# Interface replacements in a minibinder for a KGK family protein

The target is a KGK family protein from Nostocales, possibly a single domain of it.

Target sequence: MEFLADIEVEVEFVIQHSRNLRNIVVKHFELPGVNFRVTPDSTIGGCLIEALDIPPRANRPDGKPRYDLLNFRLTTKLDCSNFKSGQKVLVEKLQFY

Starting binder: LRVRSADIEAVLEGDDIRFTRADGSTISFDARGYTADPLEEDGRPVLRARSELTDDVIDIHLN

Backbone model:
Amino acid sequence: MEFLADIEVEVEFVIQHSRNLRNIVVKHFELPGVNFRVTPDSTIGGCLIEALDIPPRANRPDGKPRYDLLNFRLTTKLDCSNFKSGQKVLVEKLQFY
Amino acid sequence: LRVRSADIEAVLEGDDIRFTRADGSTISFDARGYTADPLEEDGRPVLRARSELTDDVIDIHLN
Repeated sequence: MEFLADIEVEVEFVIQHSRNLRNIVVKHFELPGVNFRVTPDSTIGGCLIEALDIPPRANRPDGKPRYDLLNFRLTTKLDCSNFKSGQKVLVEKLQFY
Repeated sequence: LRVRSADIEAVLEGDDIRFTRADGSTISFDARGYTADPLEEDGRPVLRARSELTDDVIDIHLN
């Protein structure tokens, strides 16, 4: 059964592209084994999410790969929230399936 | 190239920019054809990577 839900994530870092396009890379908690997708109404910190991108390669301190990252692409032609590393933010209206 | 804050260090190694946090975790970006310059915004380090082949500019906001 598909349903909408919100999750809290923690910002790892922000990638600001020169054309006011941002990727917000976040650490998520407790999402293993679940499927979800971005919807047209999905937001992160009140900002509309355009897409879910492939996160950058990342490793844990022991050298093993990290799988706890998500990479949200934002279309930020309009004024919206600043994001800082370590900030906890709400991702709203994700569709789980 | 080395950019450092209290929690993160960035180093250019070969074709990659590697960010290493104090706990030893890393995140890597393909930097082939890029030059990177350290900047500061609001007292926080920023790494600006600019492509020599395109107009791409990427700002990575560090801790």

Every binding outcome here is computed from predicted structures, and nothing is measured.

## The binder's strands and flanking loops

The first mutant replaces S with T at position 28 and F with A at 29, in binder strand 4, and D with E at 56, in strand 7. The starting binder has no reliable placement on the target, so its contacts are unknown. The set counts as a loss for predicted binding. The mutant cannot be placed reliably either, which leaves the cause open.

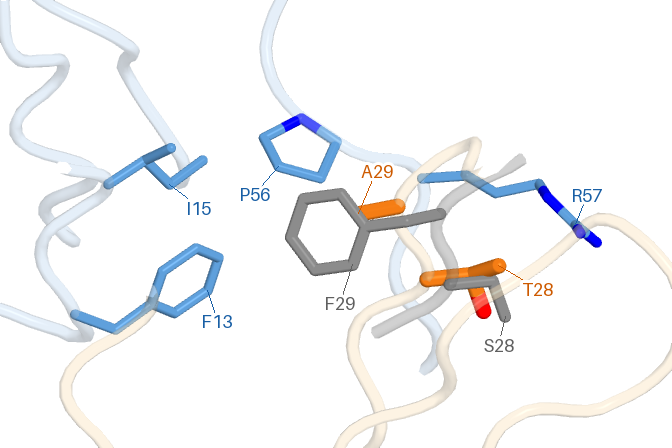
Binder replacements F to A at 29 and S to T at 28, with old side chains gray, new ones orange, and target F13, I15, P56 and R57 blue. Throughout, dashed lines are the polar contacts of just the one model drawn; a bond that most other predictions lack is treated as absent in the text.

The next mutant carries E to L at position 40 (strand 5), H to Y at 61 (strand 7) and N to D at 63 (the C-terminus), again with the old contacts unknown. With these introduced, predicted affinity rises, and the mutant becomes the baseline for further replacements. In the now defined complex, binder Y61 pairs its backbone with target V14 and rests against that residue. Binder D63 grazes target S85, and L40 makes no lasting contact. Y61 is the plausible contributor, though it is not tested alone.

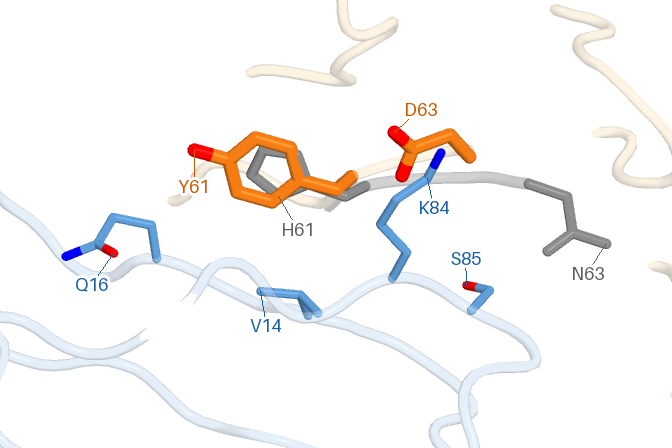
H to Y at 61 and N to D at 63, with target V14, Q16, K84 and S85.

R to M at position 21 (strand 3) accompanies A to V at 36 (strand 5). Binder R21 forms a salt bridge with target E12 and hydrogen-bonds to its backbone, while A36 has no persistent partner. Of baseline and mutant, the mutant is predicted to bind far better, and it is carried forward. M21 lies against target F13, and binder S25 gains a hydrogen bond to target R66. A flexible nonpolar chain probably suits this aromatic surface better than a charge, although V36 could contribute indirectly.

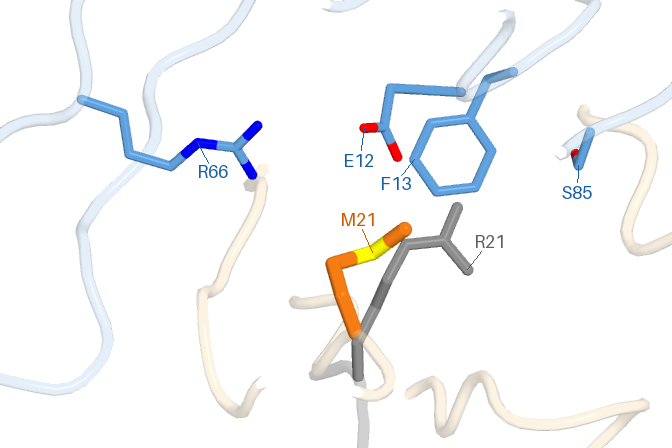
R to M at 21, with target E12, F13, R66 and S85.

D to R at loop position 7 and A to F at 49 (strand 6) alter residues without stable target contacts. The predicted classification is roughly affinity-neutral, and the baseline stands. R7 hydrogen-bonds to target S85, and binder D23 gains a salt bridge with target K27. These added contacts bring no clear benefit, perhaps because exposed polar bonds compete with water.

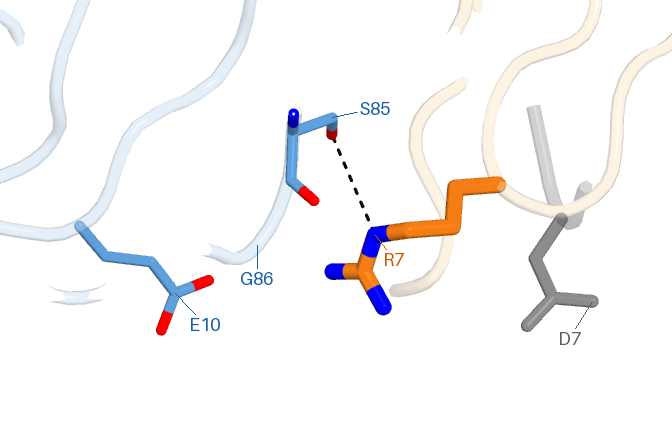
D to R at 7, with target E10, S85 and G86.

## Along binder strand 4

T to Y at position 26 comes with I to M at 27. Binder T26 pairs its backbone with target N59, and I27 nestles among target E12, F13, P56 and L69. As a result of the pair, modelled affinity decreases. Y26 keeps the backbone bond, but M27 reaches only F13 and P56, and binder F19 and M21 lose contact with F13. Looser packing around that ring may be responsible.

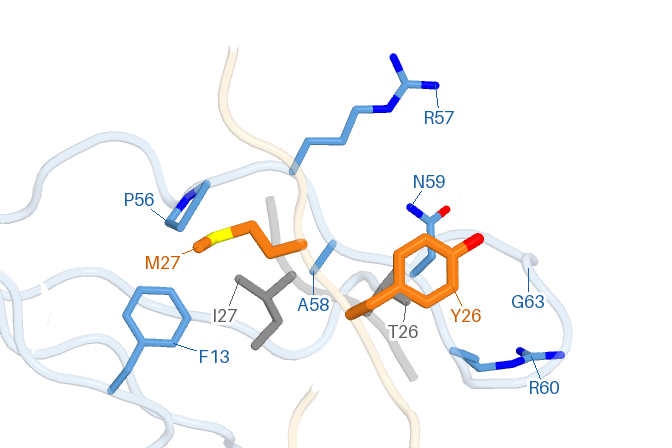
I to M at 27 and T to Y at 26, with target F13, P56, N59 and G63.

D to N at loop position 23 is paired with F to I at 29. Binder D23 skims target P61, while F29 covers target F13, I15 and P56. These replacements make predicted binding weaker. N23 still skims P61, and I29 retains only F13. Either the reduced coverage or the lost charge could matter.

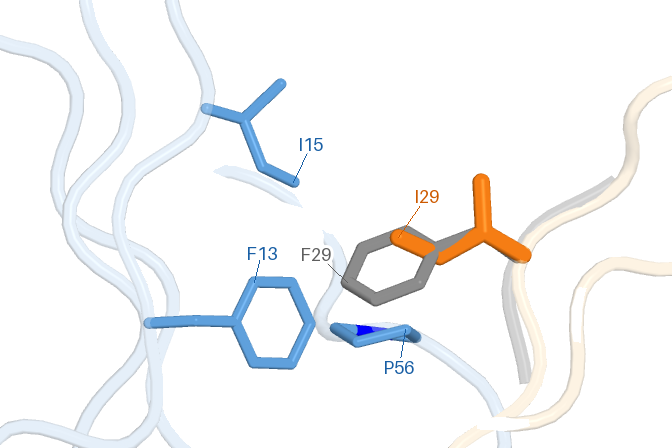
F to I at 29, with target F13, I15 and P56.

S to T at position 28 and D to E at 59 (strand 7) change residues whose backbones pair with target R57 and Q16, respectively. The mutant rates as a setback for computed binding. Both pairings persist and T28 adds packing against R57, so the contacts do not explain the decline.

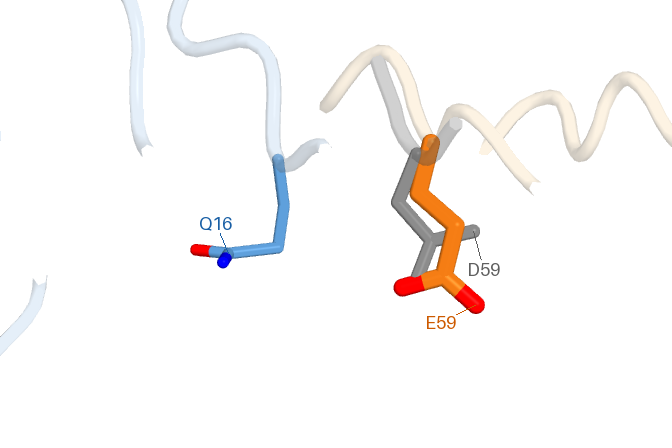
D to E at 59, with target Q16.

M to H at position 21 and I to Y at 27 replace residues that both touch target F13. With these in place, predicted affinity falls sharply. H21 still meets F13, and Y27 hydrogen-bonds to target E12 and R66 but leaves P56. Binder S25 and F29 also lose packing, suggesting that the bulkier, more polar pair disturbs its neighbours.

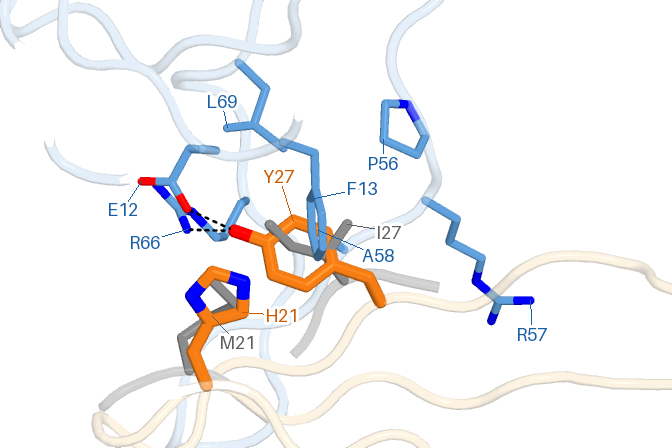
I to Y at 27 and M to H at 21, with target E12, F13, P56, R66 and L69.

G to S at position 24, which lightly contacts target P61, joins F to R at 29, over target F13, I15 and P56. Of the two designs, the baseline is expected to bind far better. The binder shifts, with S24 against P61 and R29 touching only I15. Placing a charge on this nonpolar patch is probably costly, and losing glycine's flexibility may add strain.

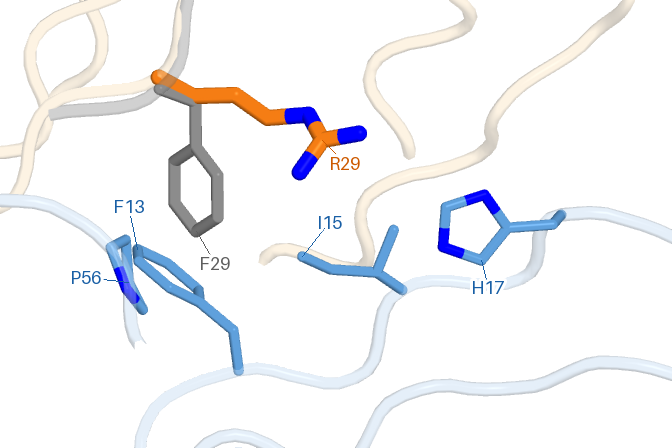
F to R at 29, with target F13, I15, H17 and P56.

D to T at position 16 (strand 3), which brushes target R57, accompanies F to A at 29, over the same nonpolar patch. The prediction classifies this mutant as strongly affinity-reducing. Neither new residue holds a target contact, and alanine is probably too short to cover the patch.

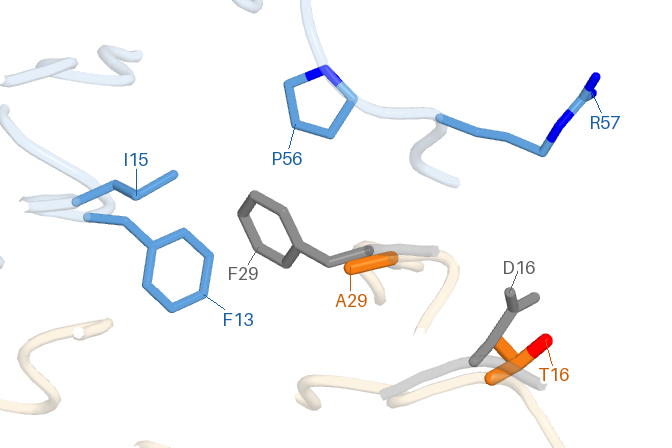
F to A at 29 and D to T at 16, with target F13, I15, P56 and R57.

S to V at position 28 comes with R to K at 44 (strand 6). Binder S28 pairs with the backbone of target R57, and R44 just reaches target F83. Computed affinity decreases as a result. V28 keeps the pairing and leans on R57, but K44 has no lasting contact and binder I60 loses target F13. A branched side chain at 28 may subtly alter the fit, though its effect is not isolated.

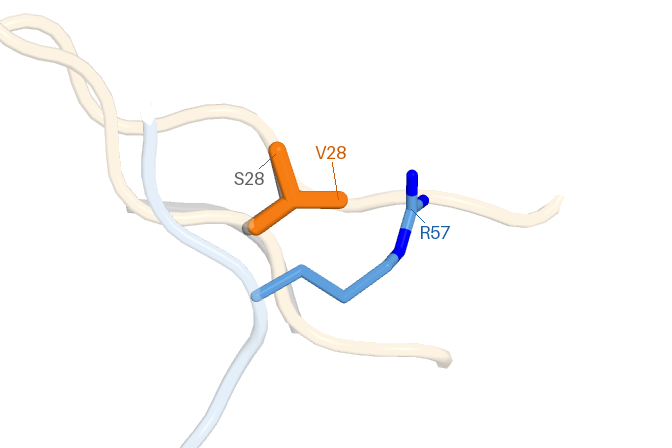
S to V at 28, with target R57.

## Binder strand 7 and the F13 surface

I to L at position 27 is combined with I to E at 60. Binder I27 contacts target E12, F13, P56 and L69, and I60 lies over target F13 and I15. The combination makes predicted binding much weaker. No dependable complex emerges, plausibly because burying a carboxylate is unfavorable, though leucine's different shape may also count.

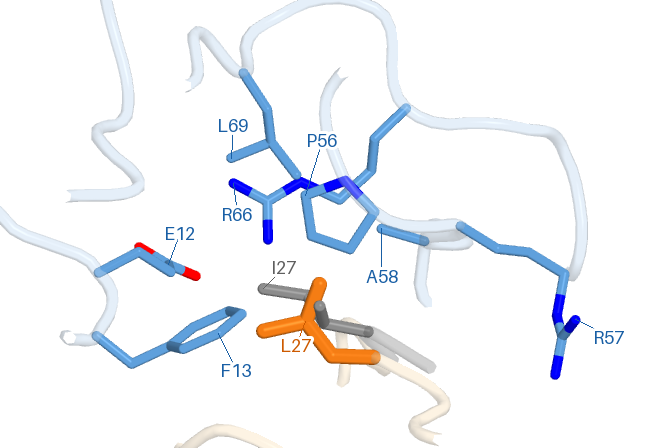
I to L at 27, with target E12, F13, P56 and L69.

D to P at position 55, in marginal contact with target S18, accompanies I to R at 60, over target F13 and I15. This counts as a heavy loss for modelled binding. The binder's placement is again uncertain. Both charges fare badly at 60, suggesting a need for nonpolar packing, although proline could also disrupt the strand.

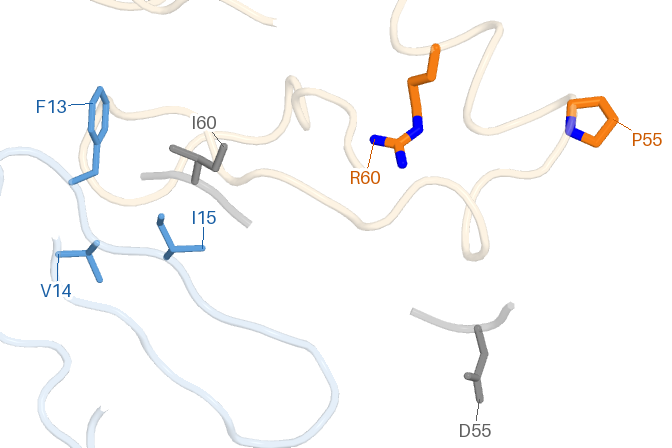
I to R at 60 and D to P at 55, overlaid on the baseline pose, with target F13, V14 and I15.

## Around target E10, E12 and S85

D to R at position 7 is now paired with F to I at 29. Binder D7 has no regular partner, and F29 spans target F13, I15 and P56. With both introduced, predicted affinity rises, giving a new baseline. R7 hydrogen-bonds to target S85 and this time also forms a salt bridge with target E10. I29 keeps only F13, which binder I8 now touches too, and binder D63 pairs with the backbone of S85. Neither replacement gives a gain with its earlier partner, so the benefit seems to depend on context.

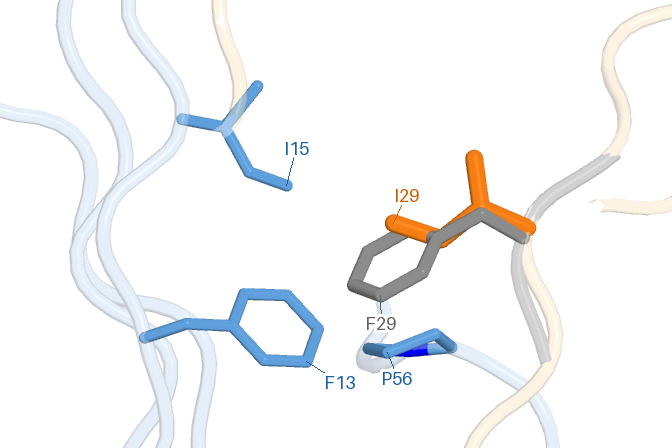
F to I at 29, with target F13, I15 and P56.

R to S at position 7, T to Y at 26 and D to T at 63 follow. Binder R7 engages target E10 and S85, while T26 and D63 pair with the backbones of target N59 and S85. Between baseline and mutant, the prediction favors the baseline by far. Y26 preserves its pairing, but S7 disengages and T63 only grazes target K84 and S85. Losing the polar anchors is the likely cause.

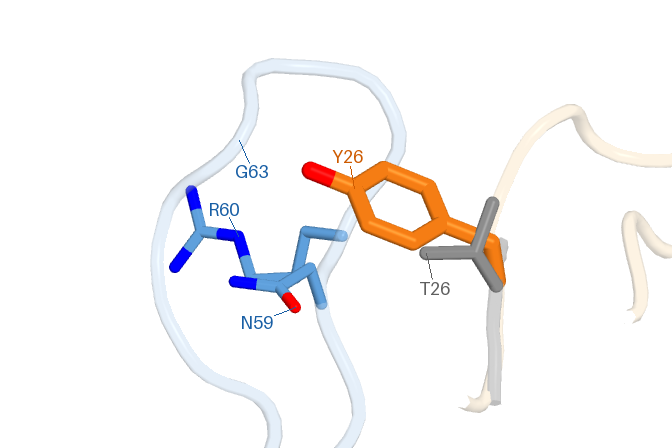
T to Y at 26, with target N59, R60 and G63.

M to R at position 21 comes with D to H at 59. Binder M21 rests against target E12 and F13, and D59 pairs with the backbone of target Q16. The computed classification is strongly affinity-reducing. H59 keeps its pairing, while R21 gives up F13 for a salt bridge with E12, and binder R7 loses its bonds to target E10 and S85. Lost packing and repulsion between the arginines may both contribute.

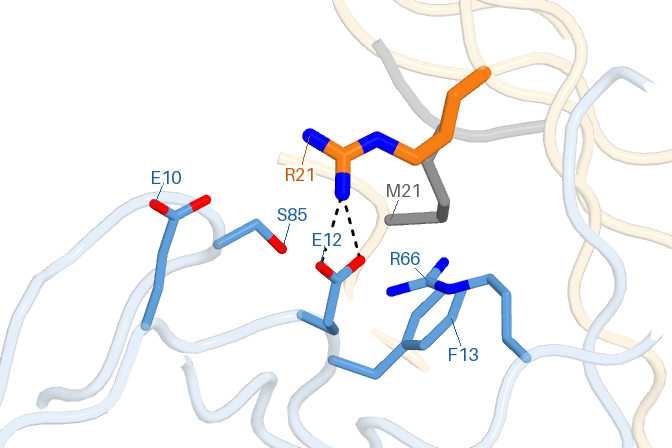
M to R at 21, with target E10, E12, F13, R66 and S85.

## The whole interface

The best design carries D to R at 7, R to M at 21, F to I at 29, A to V at 36, E to L at 40, H to Y at 61 and N to D at 63. It has a confidently modelled interface and is predicted to bind far better than the start.

Final binder: LRVRSARIEAVLEGDDIRFTMADGSTISIDARGYTVDPLLEDGRPVLRARSELTDDVIDIYLD

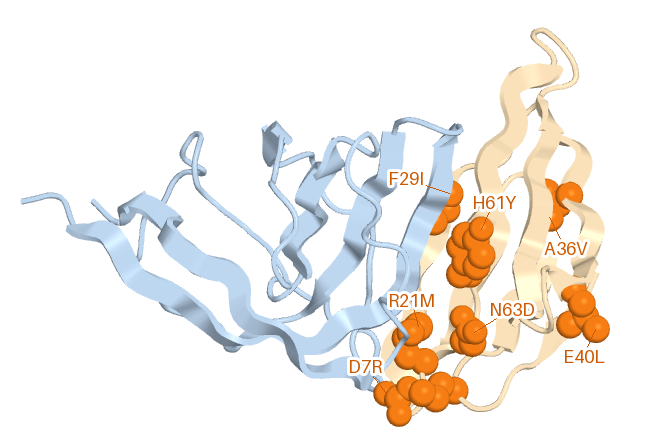
The final complex, with the target pale blue, the binder pale orange, and side chains that differ from the start as orange spheres.

The predictions favor a nonpolar cluster around target F13, built from binder I8, F19, M21, I27, I29 and I60. Backbone pairing flanks it, joining binder positions 26 and 28 to target N59 and R57, and binder positions 59 and 61 to target Q16 and V14. At the rim, they favor binder R7 reaching target E10 and S85, binder D63 pairing with S85, and binder S25 bonding to target R66. Binder D16 and D23 add salt bridges to target R57 and K27.

Since the replacements come in groups, individual preferences remain inferences. The predictions argue against arginine at 21 or 29, alanine at 29, either charge at 60, and replacing isoleucine at 27. Larger side chains at 26, 28 and 59 appear only in mutants with weaker predicted binding, even where the backbone bonds survive.